# Substitutions in a nanobody against a tautomerase-like protein

A glutamate projects from a helix, a negative charge amid small alanine side chains. It marks the site considered here on the 4-oxalocrotonate tautomerase-like domain-containing protein of Burkholderiaceae.

Target: MPTLEVYLPQGHADDRKASLIQGLTQATVDAIGAPAESVRILLSELPATNIGLGGKLTPAGLPVIIAILIAGRTDAQKEALIAALSETSVAVLDVPLQATRVIIKDIPNTSFGLGGQTARALGR

Starting nanobody: QVQLVESGGGMVQPGGSLRLSCAASGFTPIYISDSWVRRAPGKGPEWVSTIRRSGFVIYYADSVKGRFTISRDNAKNTLYLQMNSLKPEDTALYYCARQSYDKSTIKFKYHWGQGTQVTVSS

The predicted pose of the binder on its target:
């Protein structure tokens, strides 16, 4: 049940954002075997005045992807996920690889809610 | 102008080995993944293996896992499939495919080679 929070600068066309969602979903399926329908992606566009890197306003501070996973994936799966999400971002957004940042947050299955129940209560 | 050219097919006995190559040309350096897909006589396409551009994400169909190894030489822009412990069921036309992102159409696209024949028989 991966949830991706994706931060990108304003200015990308709607169909490019749609391609990004498609590509990041595939990258997640490829890297960690999650069902495509279980991958939730939220895009947040930031104006140039809200993006900082090294004390300066710059779009080079994005993209940043926060991937929230129920704990249990291996180090190899996480390495694959970071690589696949970064590759997709480079291809779709036309950014240099070093501008991509991927952060994986493992959460306990007691901290994930689906339909008002914890993932642990649902046997997940 | 983009081109994928497979080679290395042939006839081999059961239990034998072959190494397939796929030379890529005319592509930009930025792409998503390379794959091997095979088509047995009278059957539809069957996915065999994929390697993403970084080389860290590699996966195989269950039918070939442990016997086939995908790899890539980035300096030669060439994809390989090492096939060991070959079985008659592996007889097929083997294609390489590359997934890329086309900035002009804003779509992911697949490019295919023409295939190389592998025949495994006594």

That glutamate is target Glu87, which faces CDR2, the binder's second recognition loop. Numbering is sequential along each chain and follows no antibody scheme. All structures and changes in binding are computed, not measured. Each variant is compared with its parent, the best design so far.

## p.Arg52Lys/p.Ile106Lys

What happens with lysine at both 52 in CDR2 and 106 in CDR3?

Prediction: The variant ranks far worse, with no reliable placement on the target. The parent's Arg52 forms salt bridges with target Asp30 and Glu87 and hydrogen bonds with Thr88 and the Ala84 backbone. Lysine's amine probably cannot reproduce that network, although the substitution at 106 may also contribute.

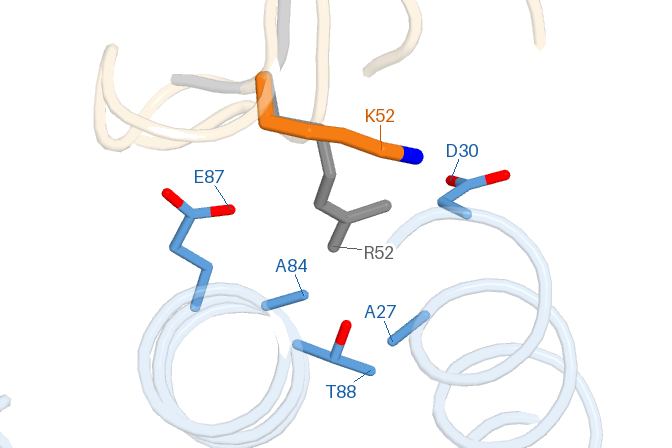
Binder p.Arg52Lys, overlaid on the parent's pose, with the old side chain gray, the new orange, and target residues including Asp30 and Glu87 blue. In every panel, a dashed line is a polar contact in that particular model; only those that persist from model to model count as bonds in the text.

## p.Tyr101Leu

How does leucine compare with tyrosine at 101 in CDR3?

Prediction: Predicted affinity falls sharply. Binder Tyr101 rests against target Ser19, Ala91 and Val92, whereas leucine yields no convincing complex. This isolated substitution suggests that the broad ring, perhaps with its hydroxyl, supplies something a smaller hydrophobic group cannot.

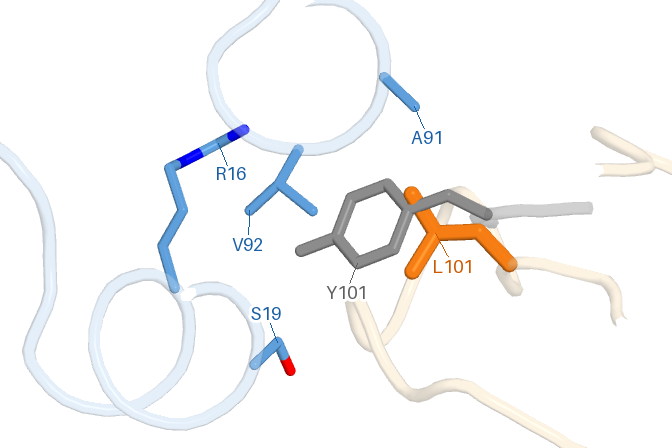
Binder p.Tyr101Leu beside target Ser19, Ala91 and Val92.

## p.Arg52Phe/p.Arg53Pro/p.Ile106Arg

What if the adjacent CDR2 arginines become phenylalanine and proline, and 106 becomes arginine?

Prediction: The calculation strongly disfavors this variant and cannot place it with confidence. Phenylalanine lacks Arg52's means of pairing with the target's acids. Binder Arg53 only grazes target Glu87, but proline could distort the loop, and binder Arg106 might repel target Arg16. These possibilities cannot be separated.

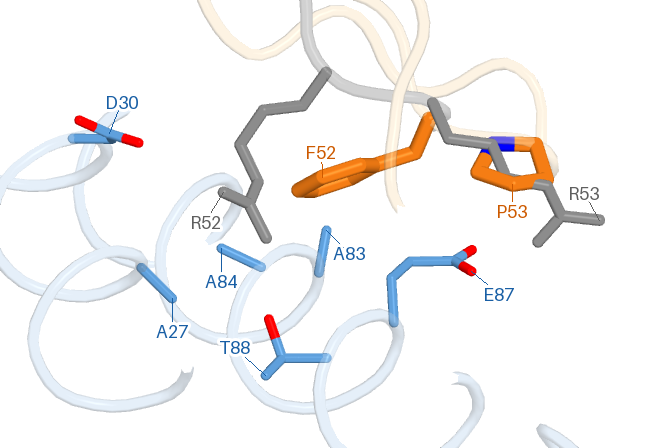
Binder p.Arg52Phe/p.Arg53Pro with target Asp30, Ala84 and Glu87.

## p.Ile30Asn/p.Arg53Ala/p.Ile106Gly

How does the binder fare with asparagine at 30 in CDR1, alanine at 53 and glycine at 106?

Prediction: It is much less likely to bind, by the model, and its position is uncertain. The parent's Ile30 touches target Val90 and Ala91, and its Ile106 lies against target Asp15 and Arg16. Losing nonpolar surface in both loops may be responsible.

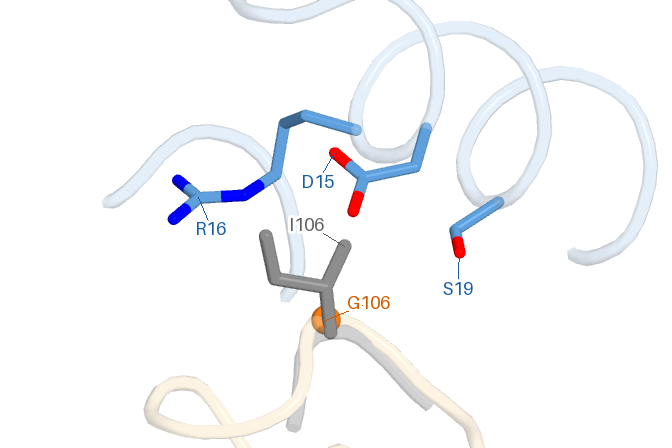
Binder p.Ile106Gly near target Asp15, Arg16 and Ser19.

## p.Tyr59Asp

What does aspartate do in place of CDR2's Tyr59?

Prediction: Predicted affinity rises greatly, and this variant becomes the parent. Binder Tyr59 touches and hydrogen-bonds to target Asp30, while Asp59 makes no lasting contact.

Elsewhere, binder Arg53 takes over the salt bridge to target Glu87 from binder Arg52, which also loses its bond to target Thr88. Binder Ile30 shifts from target Ala91 to Glu87. Removing the ring may let the loops settle differently, but these contacts do not explain so large a gain.

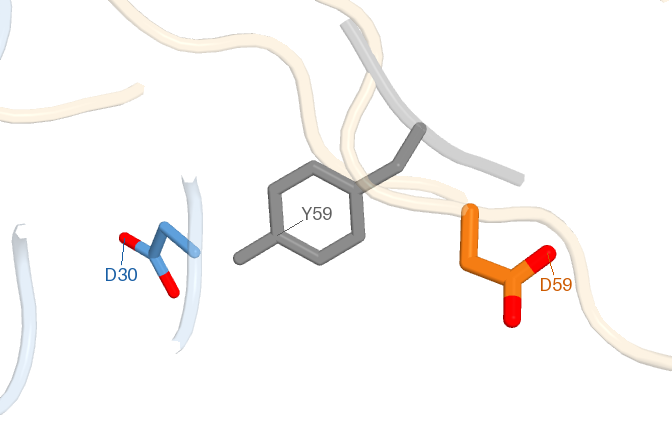
Binder p.Tyr59Asp and target Asp30.

## p.Ile106His

What follows when histidine replaces isoleucine at 106?

Prediction: The ranking is essentially unchanged, so the parent stays. Like isoleucine, binder His106 lies against target Asp15 and Arg16 and bonds through its backbone to target Ser19. It adds a hydrogen bond to Asp15, perhaps worth little in competition with water, while other contacts come and go.

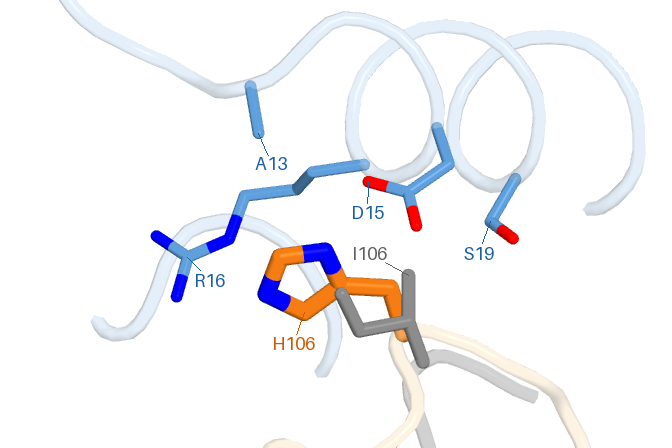
Binder p.Ile106His among target Ala13, Asp15, Arg16 and Ser19.

## p.Ile58His/p.Tyr101Leu/p.Phe108Trp

What comes of histidine at 58 in CDR2, with leucine at 101 and tryptophan at 108 in CDR3?

Prediction: The variant is far inferior by the score, and no dependable complex emerges. In the parent, binder Ile58 meets target Asp30, and binder Phe108 covers target Ser19, Gly23 and Val92. Leu101 was heavily disfavored alone, so this says little about its companions.

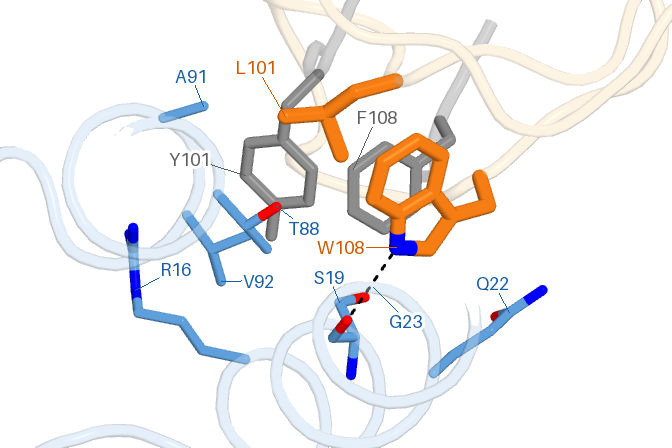
Binder p.Tyr101Leu/p.Phe108Trp with target Ser19, Gly23, Ala91 and Val92.

## p.Ser54Leu/p.Phe56Ile/p.Ile106His

How do leucine at 54 and isoleucine at 56, both in CDR2, combine with histidine at 106?

Prediction: The variant ranks better, and all three substitutions carry forward. Binder Leu54 keeps serine's backbone hydrogen bond to target Glu87 and adds packing against Ala83, Glu87 and Leu97. Binder Ile56 meets target Glu79 and Ala83, where the parent's phenylalanine meets Ala31 and Ala80. Binder Arg52 regains target Glu87 and Thr88 as binder Arg53 lets go.

His106 preserves isoleucine's contacts and was neutral alone, so the CDR2 pair is the likelier source of the gain.

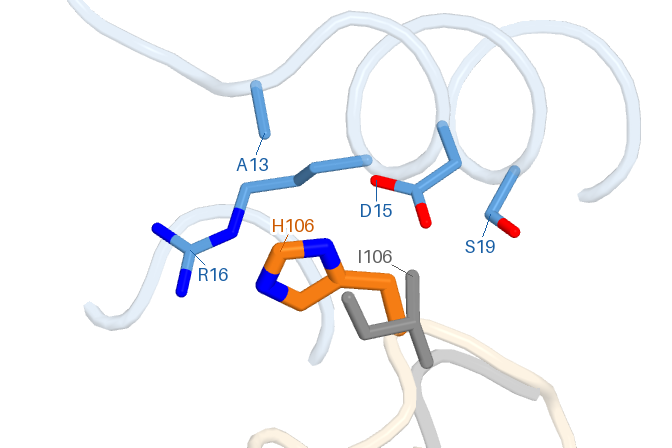
Binder p.Ile106His in this combination, beside target Asp15, Arg16 and Ser19.

## p.Arg52Ser/p.Phe108Tyr

What is the effect of serine at 52 and tyrosine at 108?

Prediction: Predicted affinity drops steeply, leaving no trustworthy bound structure. Serine is uncharged and too short to span target Asp30 and Glu87 as Arg52 does. Tyrosine adds a hydroxyl where binder Phe108 fits against target Gly23 and Val92. Either could be costly.

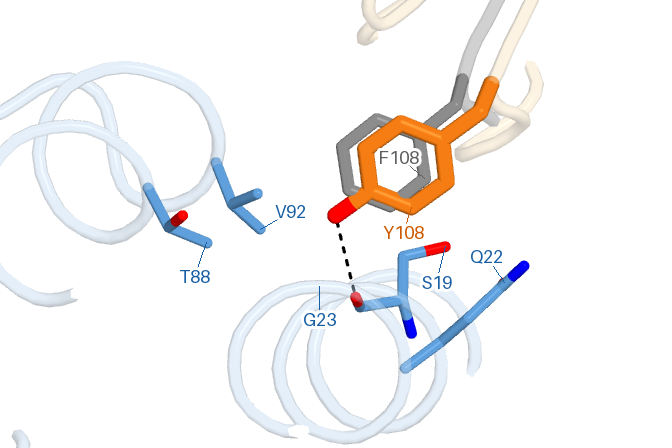
Binder p.Phe108Tyr near target Ser19, Gln22, Gly23 and Val92.

## p.Ile30Thr/p.Ile32Leu/p.Val57Leu

Where does a variant rank with threonine at 30 and leucines at 32 in CDR1 and 57 in CDR2?

Prediction: It ranks worse. Binder Thr30 only brushes target Val90 and Ala91, although binder Leu32 adds target Thr88 and binder Leu57 adds target Ala31. Binder Arg52 loses its packing against target Ala27 and Asp30 and its bond to the Ala84 backbone. The new contacts may come at the arginine's expense.

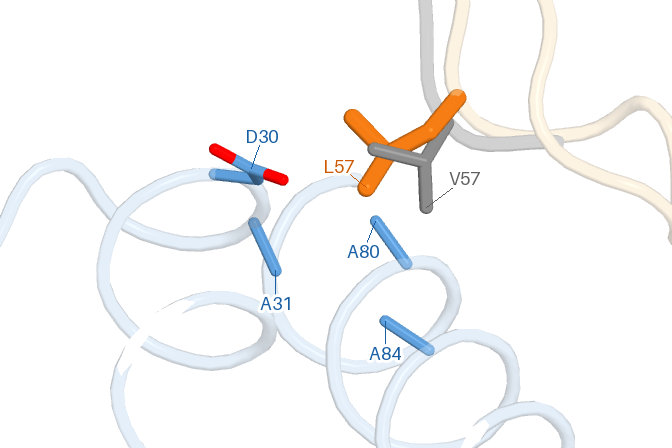
Binder p.Val57Leu with target Asp30, Ala31, Ala80 and Ala84.

## p.Leu54Trp/p.Thr105His

What if 54 becomes tryptophan and 105, in CDR3, becomes histidine?

Prediction: The calculation heavily disfavors the pair and finds no clear binding arrangement. Binder Thr105 has no persistent target contact, while Leu54 nestles among target Ala83, Glu87 and Leu97. Tryptophan may be too bulky there, though an effect of histidine on its loop remains possible.

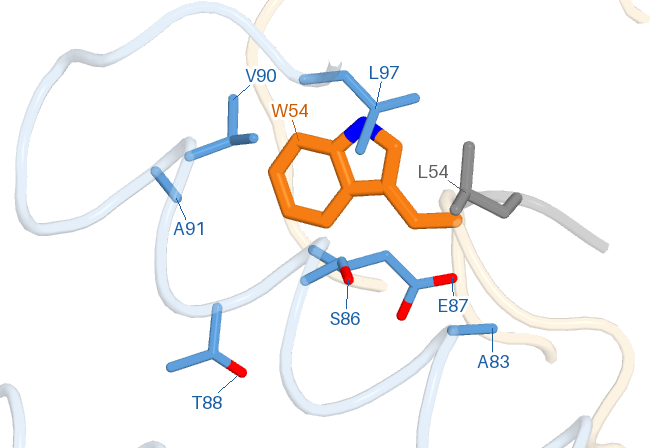
Binder p.Leu54Trp, overlaid on the parent's pose, with target Ala83, Glu87 and Leu97.

## p.Ile30Gly/p.Ser100Tyr

What if 30 becomes glycine and 100, in CDR3, becomes tyrosine?

Prediction: This variant is superior by the score and becomes the parent. Binder Gly30 gives up target Val90 and scarcely reaches Ala91, and neither residue at 100 holds a target contact. However, binder Arg53 now touches target Glu87, and binder Tyr101 touches target Ser19. The benefit may be indirect, through loop shape, since contacts at the substituted positions do not explain it.

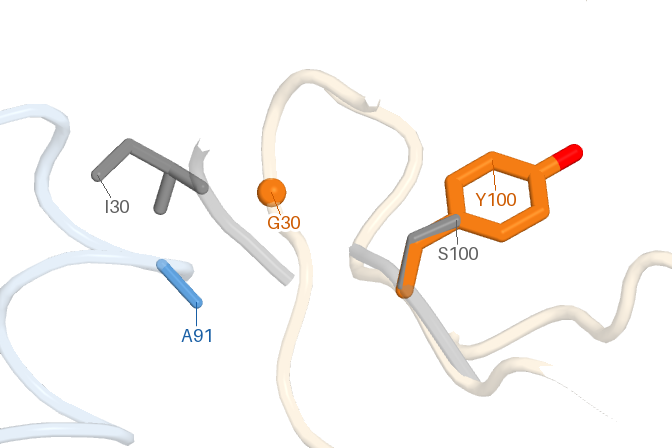
Binder p.Ile30Gly/p.Ser100Tyr and target Ala91, with the parent overlaid on the variant's pose.

## p.Gly30Asn/p.Arg52Trp/p.Leu54Ser

How does the binder respond to asparagine at 30, tryptophan at 52 and serine at 54?

Prediction: It is less likely to bind, by the model. Binder Trp52 fills arginine's site and hydrogen-bonds to target Asp30, but forms no salt bridges. Binder Ser54 trades leucine's packing for a hydrogen bond to target Glu87, and binder Asn30 meets target Ala91. Binder Asp59 also comes near the like-charged target Asp30. Poorer charge pairing and lost packing may both matter.

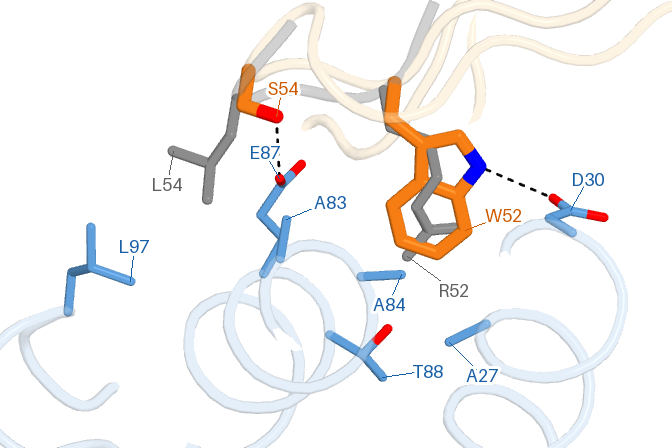
Binder p.Arg52Trp/p.Leu54Ser with target Asp30, Ala83, Glu87 and Leu97.

## p.Arg52Lys/p.Tyr101Leu/p.Lys103Tyr

What results from lysine at 52, leucine at 101 and tyrosine at 103 in CDR3?

Prediction: The variant ranks far worse, with its placement unresolved. Tyrosine cannot keep binder Lys103's salt bridge to target Asp94. Yet Leu101 alone could account for the fall, and Arg52 is also gone, so that bridge's worth remains unknown.

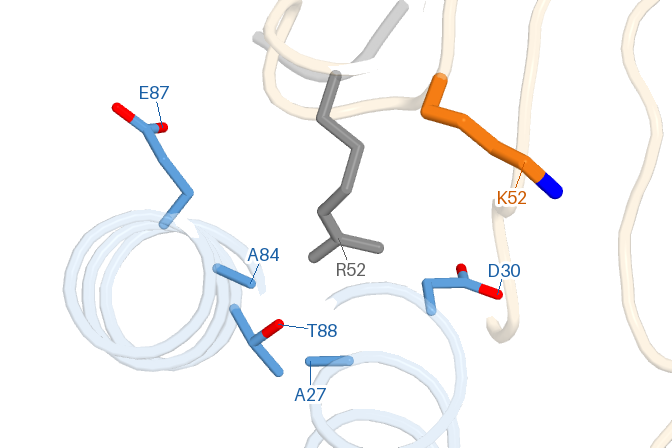
Binder p.Arg52Lys beside target Asp30, Glu87 and Thr88.

## p.Tyr101Met/p.Phe108His

How do methionine at 101 and histidine at 108 compare with the parent's rings?

Prediction: They are far inferior by the score. Binder Met101 retains target Val92 but loses Ser19 and Ala91. Binder His108 hydrogen-bonds to the target's Ser19 backbone but gives up phenylalanine's packing. A polar bond seems a poor exchange for broad coverage of these helices.

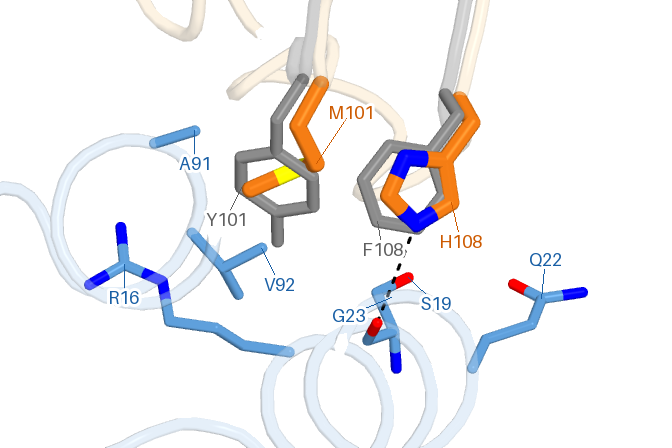
Binder p.Tyr101Met/p.Phe108His with target Ser19, Gly23, Ala91 and Val92.

## The resulting design

The best design carries p.Ile30Gly/p.Ser54Leu/p.Phe56Ile/p.Tyr59Asp/p.Ser100Tyr/p.Ile106His. It ranks far better than the start, and its interface is predicted with confidence.

Final nanobody: QVQLVESGGGMVQPGGSLRLSCAASGFTPGYISDSWVRRAPGKGPEWVSTIRRLGIVIDYADSVKGRFTISRDNAKNTLYLQMNSLKPEDTALYYCARQYYDKSTHKFKYHWGQGTQVTVSS

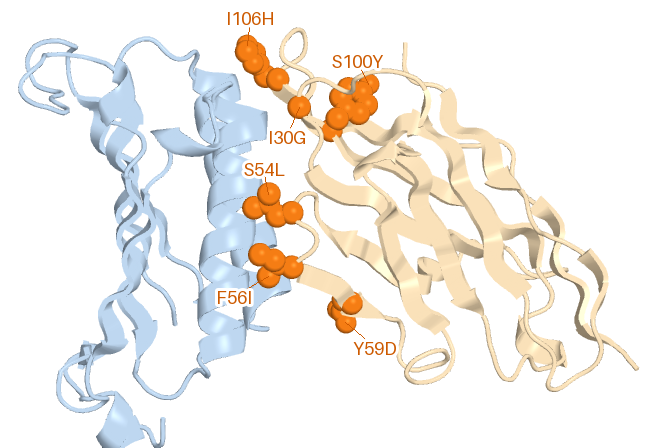
The whole complex, with the target pale blue, the binder pale orange and side chains differing from the start as orange spheres.

## What this target wants from a binder

In CDR2, the predictions favor arginine at 52, spanning target Asp30 and Glu87. Every variant replacing it ranks lower, though none replaces it alone. Around it, they favor medium-sized aliphatic side chains at 54, 56 and 57 against the target's alanine-rich helices. At 59, aspartate is strongly preferred to tyrosine despite making no stable contact.

In CDR3, the favored residues are Tyr101 and Phe108, whose rings cover the target surface between Ser19 and Val92. Binder Lys103 pairs with target Asp94, and position 106 accepts isoleucine or histidine. Binder Gly30 and Tyr100 are supported only as a pair.

The calculations argue against leucine at 101 and, less certainly, against tryptophan at 54 or trading aromatic packing for a polar bond. Added contacts alone do not ensure higher predicted affinity, particularly when the binder's Arg52 network is disturbed.